Q: The target is the pilus protein PilZ from Alphaproteobacteria: MASTGKQLYENAAQEDRSAPRERISIPASLRASGGKGYQTVVRDLSMSGFSATAMSRIHPGTYCWLTLPGMESMAAKVIWWDEGMVGCAFENLIAPIIYEDLMVRWRLKGWLGKSEG

The starting design is an 85-residue minibinder: SLNDSPAMRELRHKMILAVLNGEDGKEIVEEYKKAVKEGKVTKEEIRKYIEEYEKAAKKVKSKYYKASLLKYKEILEKVLKEVEQ

Where do they meet?

A: Mainly along a target helix offering hydrophobic P96, I97, I98 and V104 among charged E100, D101 and R105, and at a target loop spanning G70 to E72. The binder covers this site with its first, third and fourth helices and nearby loops. All structures and binding outcomes here are predictions, with no measurements behind them. Each round makes a swap in the parent sequence, the best design so far.

Q: Does R12K, in the first helix, make this a better or a worse binder?

A: Neither; it is predicted to stay comparable. Lysine keeps the salt bridge that arginine makes with the target's E100, so either positive side chain seems to serve. The parent sequence keeps R12.

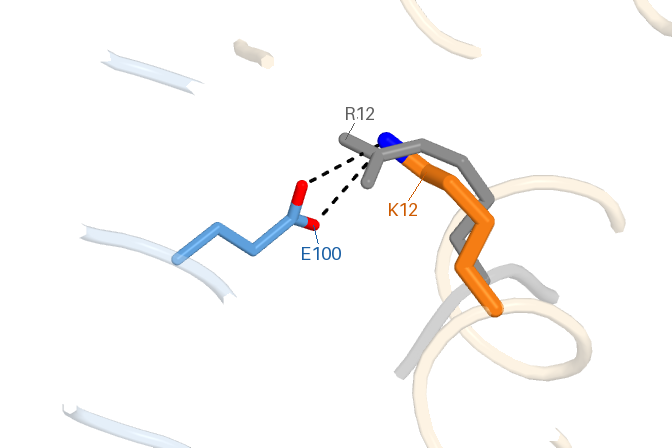
R12K beside target E100, with the old side chain gray, the new one orange and target residues blue. Throughout, dashed lines are the polar contacts of just the one model drawn; a bond that most other predictions lack is treated as absent in the text.

Q: Does I16K, in the same helix, lose or gain affinity?

A: It loses a great deal of predicted affinity. Isoleucine rests against the target's V104, whereas the lysine variant has no reliable bound arrangement. Placing a charge in a hydrophobic contact is a likely cause.

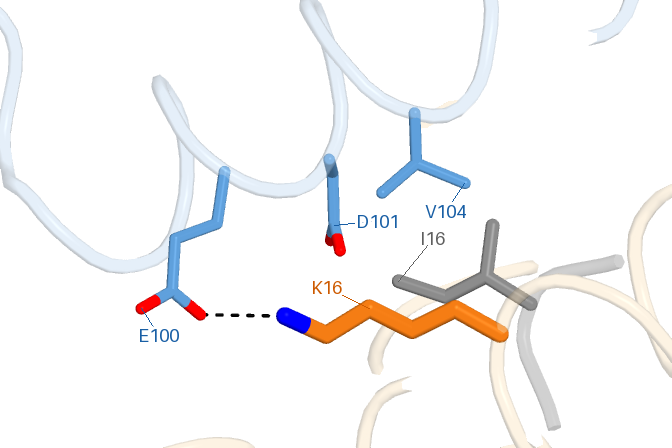
I16K with target E100, D101 and V104.

Q: Can I16V be regarded as beneficial for engaging the target?

A: No, it is inconsequential in the predictions. Valine is one carbon smaller but still branched and nonpolar, and it still reaches the target's V104. I16 stays.

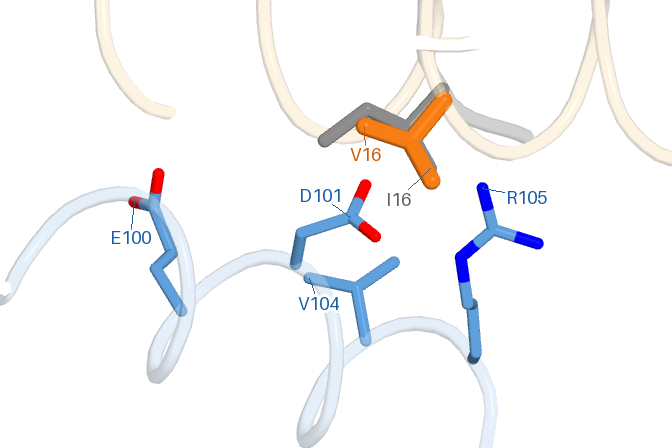
I16V with target E100, D101, V104 and R105.

Q: Would L69V, in the fourth helix, bind more weakly or more strongly?

A: Probably neither; the two are modelled as roughly equal. Leucine only grazes the target's I98 and D101, and valine makes no lasting contact, so there seems little to lose. The binder's S62 gains a hydrogen bond to the target's G70 backbone, without evident benefit. L69 stays.

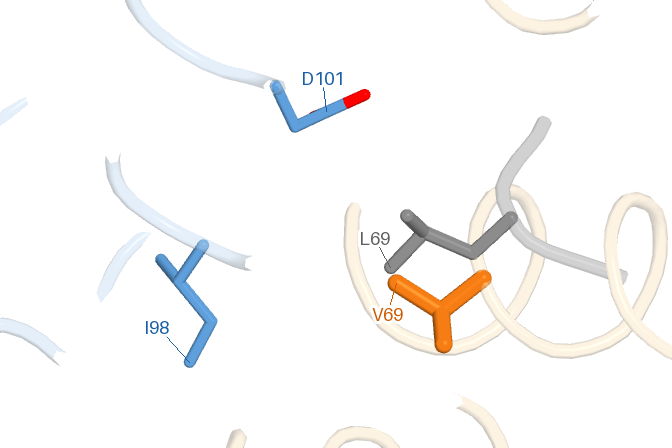
L69V with target I98 and D101.

Q: Does L69E weaken or strengthen the association?

A: It is predicted to weaken it sharply. Leucine's light contact gives way to a complex too uncertain to interpret. Glutamate would plausibly put a negative charge near the target's acidic D101 and nonpolar I98, a cost valine avoids.

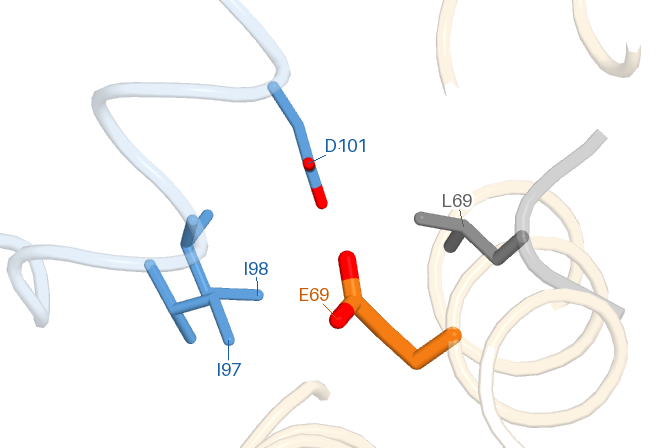
L69E with target I97, I98 and D101.

Q: Rank I16N against the parent sequence: which binds more strongly?

A: The parent sequence, by prediction. Isoleucine covers the target's V104, while the asparagine variant cannot be placed with confidence. Asparagine is near valine in size, so polarity is the likelier problem.

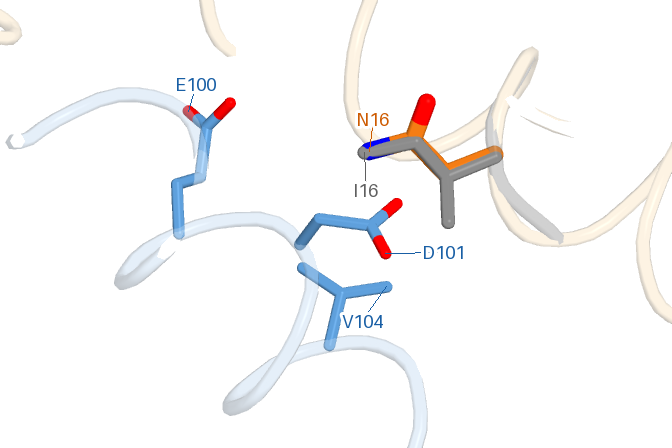
I16N laid onto the parent sequence's pose, with target E100, D101 and V104.

Q: Does I16Y make a better or a worse binder?

A: A far worse one, as computed. There is no dependable pose to show what replaces isoleucine's contact with the target's V104. Since valine is tolerated and lysine and asparagine are not, the position probably needs something both compact and nonpolar.

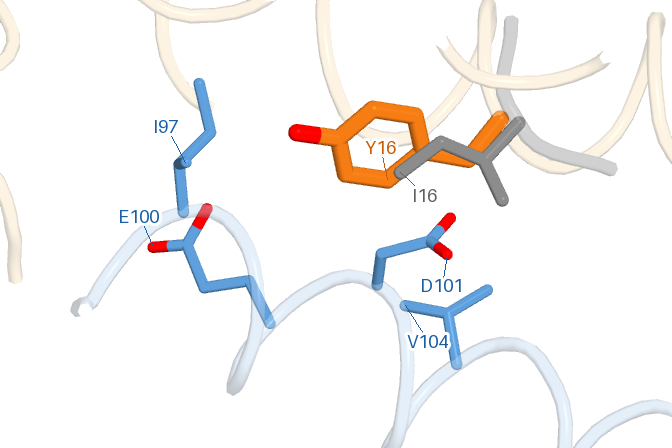
I16Y with target I97, E100, D101 and V104.

Q: Does L20F, further along the first helix, lose or gain affinity?

A: It gains predicted affinity. Leucine touches only R105 on the target, while phenylalanine also reaches L108 and K109. The larger ring probably covers more surface, including the hydrocarbon stems of those basic residues. L20F enters the parent sequence.

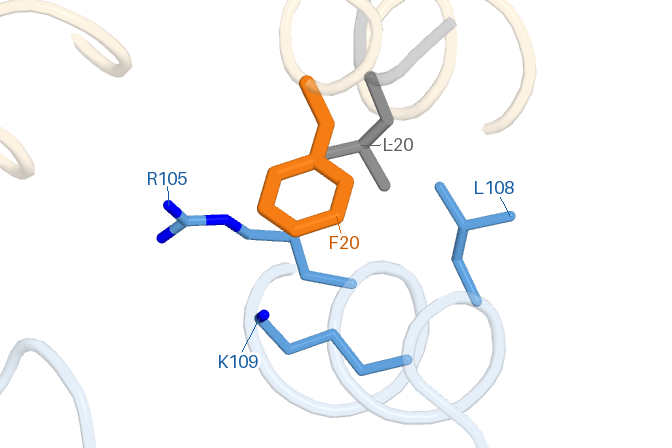
L20F with target R105, L108 and K109.

Q: Is Y65R, in the fourth helix, beneficial for engagement?

A: No, it is predicted to be detrimental. Tyrosine lies against the target's M71, I98, D101, L102 and R105 and hydrogen-bonds to D101. Arginine keeps the three hydrophobic neighbors and forms a salt bridge with D101, but brings its charge close to R105, which may outweigh that gain. Binder S62 picks up the bond to target G70, while binder F20 and A56 lose target L108 and I98, respectively. Y65 stays.

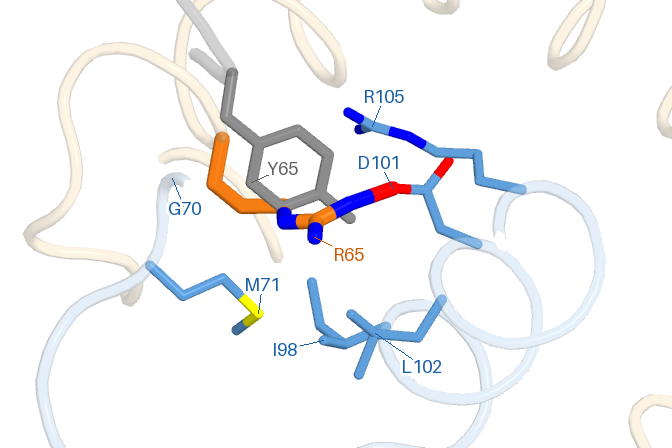
Y65R with target G70, M71, I98, D101, L102 and R105.

Q: Would F20D bind more weakly or more strongly than the parent sequence?

A: More strongly, the predictions suggest. Aspartate lacks the ring's contact with the target's L108, but still leans on R105 and forms a salt bridge with K109. Elsewhere, binder S62 gains the hydrogen bond to target G70, and binder Y65 loses target L102. Matching the charge of this basic patch appears to be worth more than covering it. D20 is carried forward.

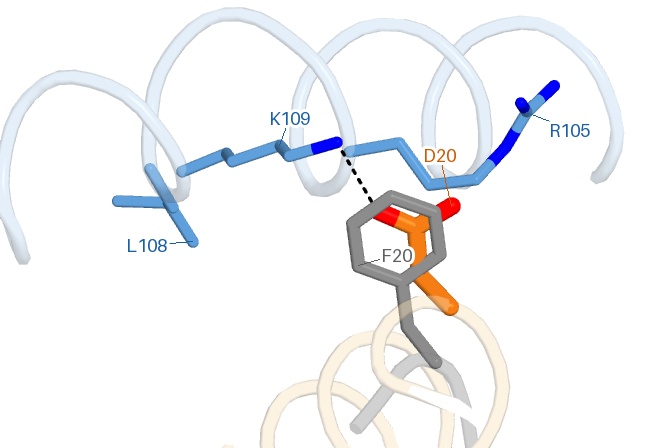
F20D with target R105, L108 and K109.

Q: Does Y53F, in the third helix, weaken or strengthen the association?

A: It weakens the modelled association. Both rings sit against the target's I97, so that contact does not explain why the hydroxyl matters. Binder L2 loses target I97 and binder K61 loses target E72, perhaps reflecting a shift in how the binder sits. Y53 stays.

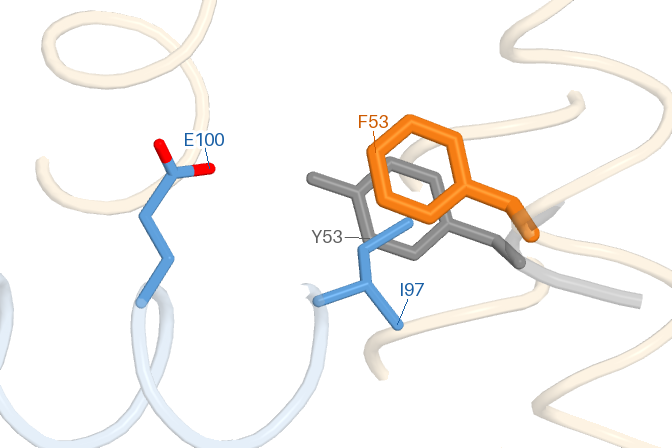
Y53F with target I97 and E100.

Q: Which binds more strongly, Y65L or the parent sequence?

A: The variant appears stronger in the predictions. Tyrosine touches the target's M71, I98 and D101, with a hydrogen bond to D101; leucine keeps only I98, while binder Y64 settles against target G70. A compact nonpolar group may fit beside I98 better than tyrosine or arginine, whose polar ends must shed water to pair with D101. Y65L joins the parent sequence.

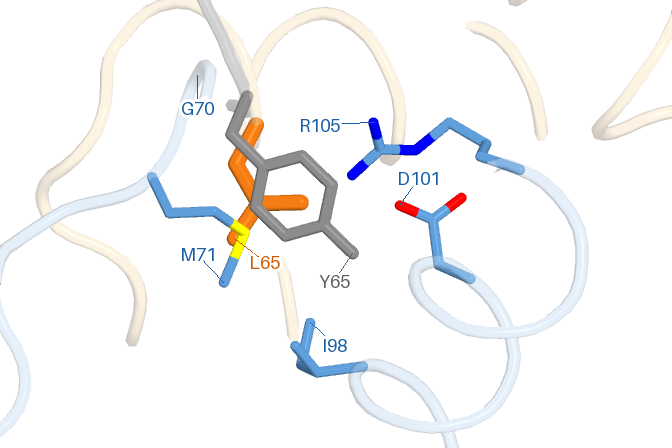
Y65L with target G70, M71, I98, D101 and R105.

Q: Does S62F, in the loop before the fourth helix, give a better or a worse binder?

A: A worse binder is predicted. Serine hydrogen-bonds to the target's G70 backbone, touches M71 and bonds to E72 through its own backbone. Phenylalanine touches all three but makes neither bond, and binder Y64 comes away from G70. Bulk seems a poor substitute for close polar pairing here, and S62 stays.

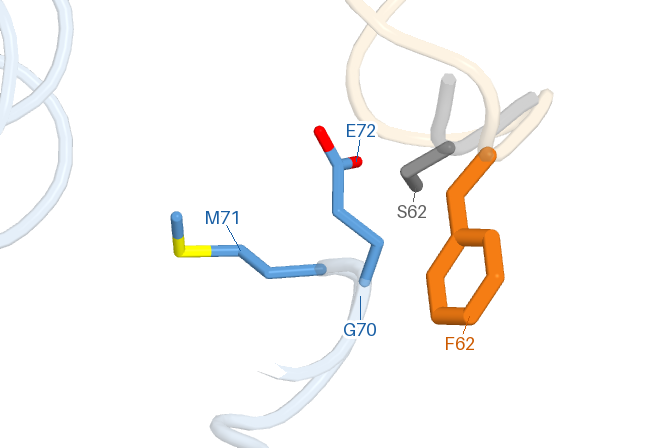
S62F with target G70, M71 and E72.

Q: Does L2F, in the binder's opening loop, lose or gain affinity?

A: Neither gain nor loss is expected. Both side chains lie on the target's P96, I97 and E100, so leucine may already cover what is useful. An added contact between binder L17 and target L108 makes no clear difference, and L2 stays.

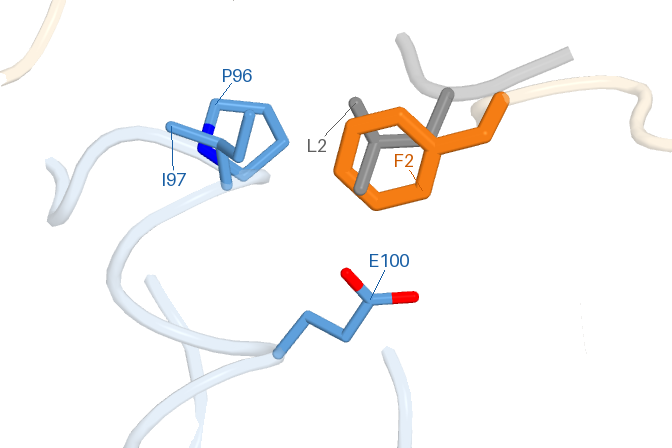
L2F with target P96, I97 and E100.

Q: Can Y53E be regarded as beneficial?

A: No, it is highly detrimental to predicted binding. Glutamate still touches the target's I97, but a charge probably suits that hydrophobic residue poorly, especially with target E100 nearby. Binder L2, I16 and Y64 lose target E100, R105 and G70, respectively. New contacts from binder R12, L17 and A56 to target I97, L108 and I98 do not compensate.

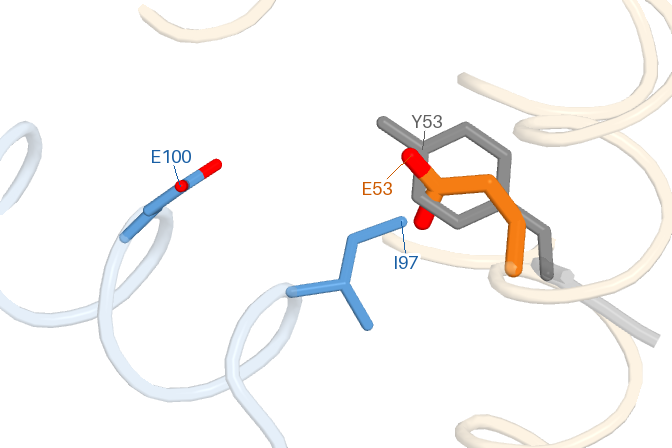
Y53E with target I97 and E100.

Q: Would A56W, also in the third helix, bind more weakly or more strongly?

A: Probably neither; computed binding is roughly equal. Alanine just brushes the target's I97 and I98, whereas tryptophan lies against both and reaches A95. The contacts do not explain why this extra coverage brings nothing. A56 stays.

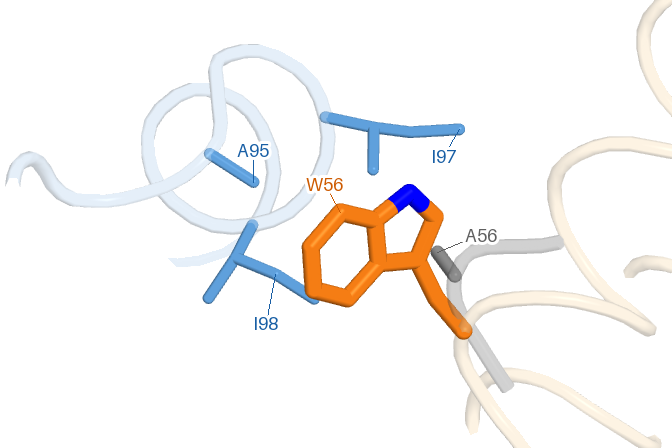
A56W with target A95, I97 and I98.

Q: Does Y64S, in the fourth helix, weaken or strengthen the association?

A: It is predicted to do neither. Tyrosine rests on the target's G70, while serine hydrogen-bonds to that residue's backbone, apparently an even trade. Y64 stays.

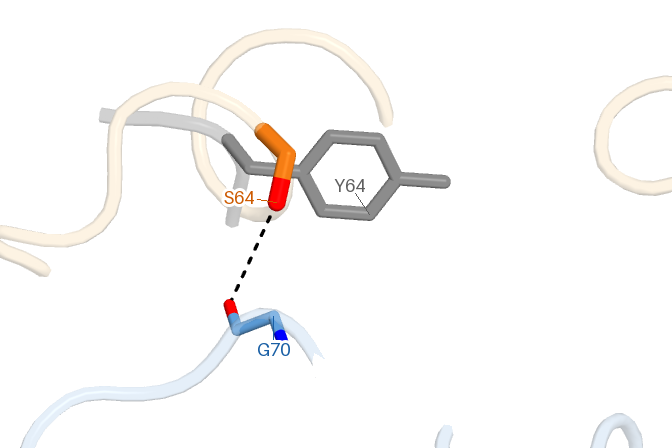
Y64S with target G70.

Q: Which design is best overall?

A: The one carrying L20D, reached by way of phenylalanine, and Y65L. It is predicted to bind far better than the starting design, with a confidently modelled interface. Its sequence is: SLNDSPAMRELRHKMILAVDNGEDGKEIVEEYKKAVKEGKVTKEEIRKYIEEYEKAAKKVKSKYLKASLLKYKEILEKVLKEVEQ

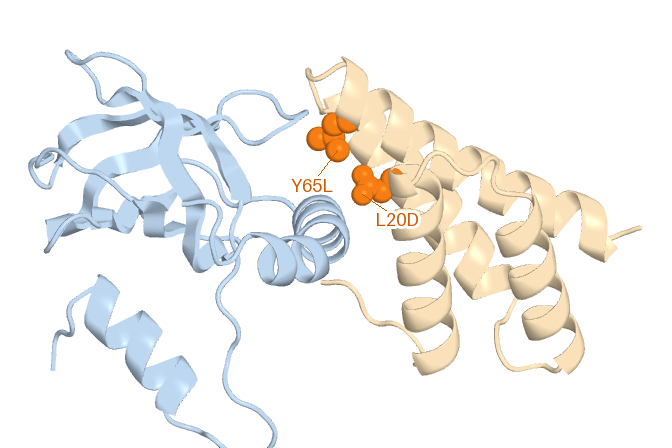
The final complex, with the target pale blue, the binder pale orange and the changed side chains, D20 and L65, as orange spheres.

Q: What does this target want from a binder?

A: The predictions favor well-fitted hydrophobic contacts along the target helix, bordered by complementary charges. Binder position 16 needs a compact nonpolar side chain, isoleucine or valine, against target V104. Position 53 prefers tyrosine over target I97, and even phenylalanine falls short. At position 65, leucine against target I98 does better than tyrosine or arginine, although both of those bond to D101.

Around that core, the predictions favor aspartate at binder position 20, facing target R105 and K109, and accept arginine or lysine at 12, facing E100. At the target's G70 to E72 loop, they prefer a small hydrogen-bonding serine at binder position 62. Hydrogen bonds from binder H13 to target E100 and from binder Y72 to target D101 appear in both the starting and final designs, though no swap tests them.

The largest predicted losses mark what to avoid: lysine or tyrosine at binder position 16, and glutamate at 53 or 69, near the target's own acidic residues. Asparagine at 16, arginine at 65 and phenylalanine at 62 are also disfavored, while aromatic rings at 2 or 56 bring no predicted gain.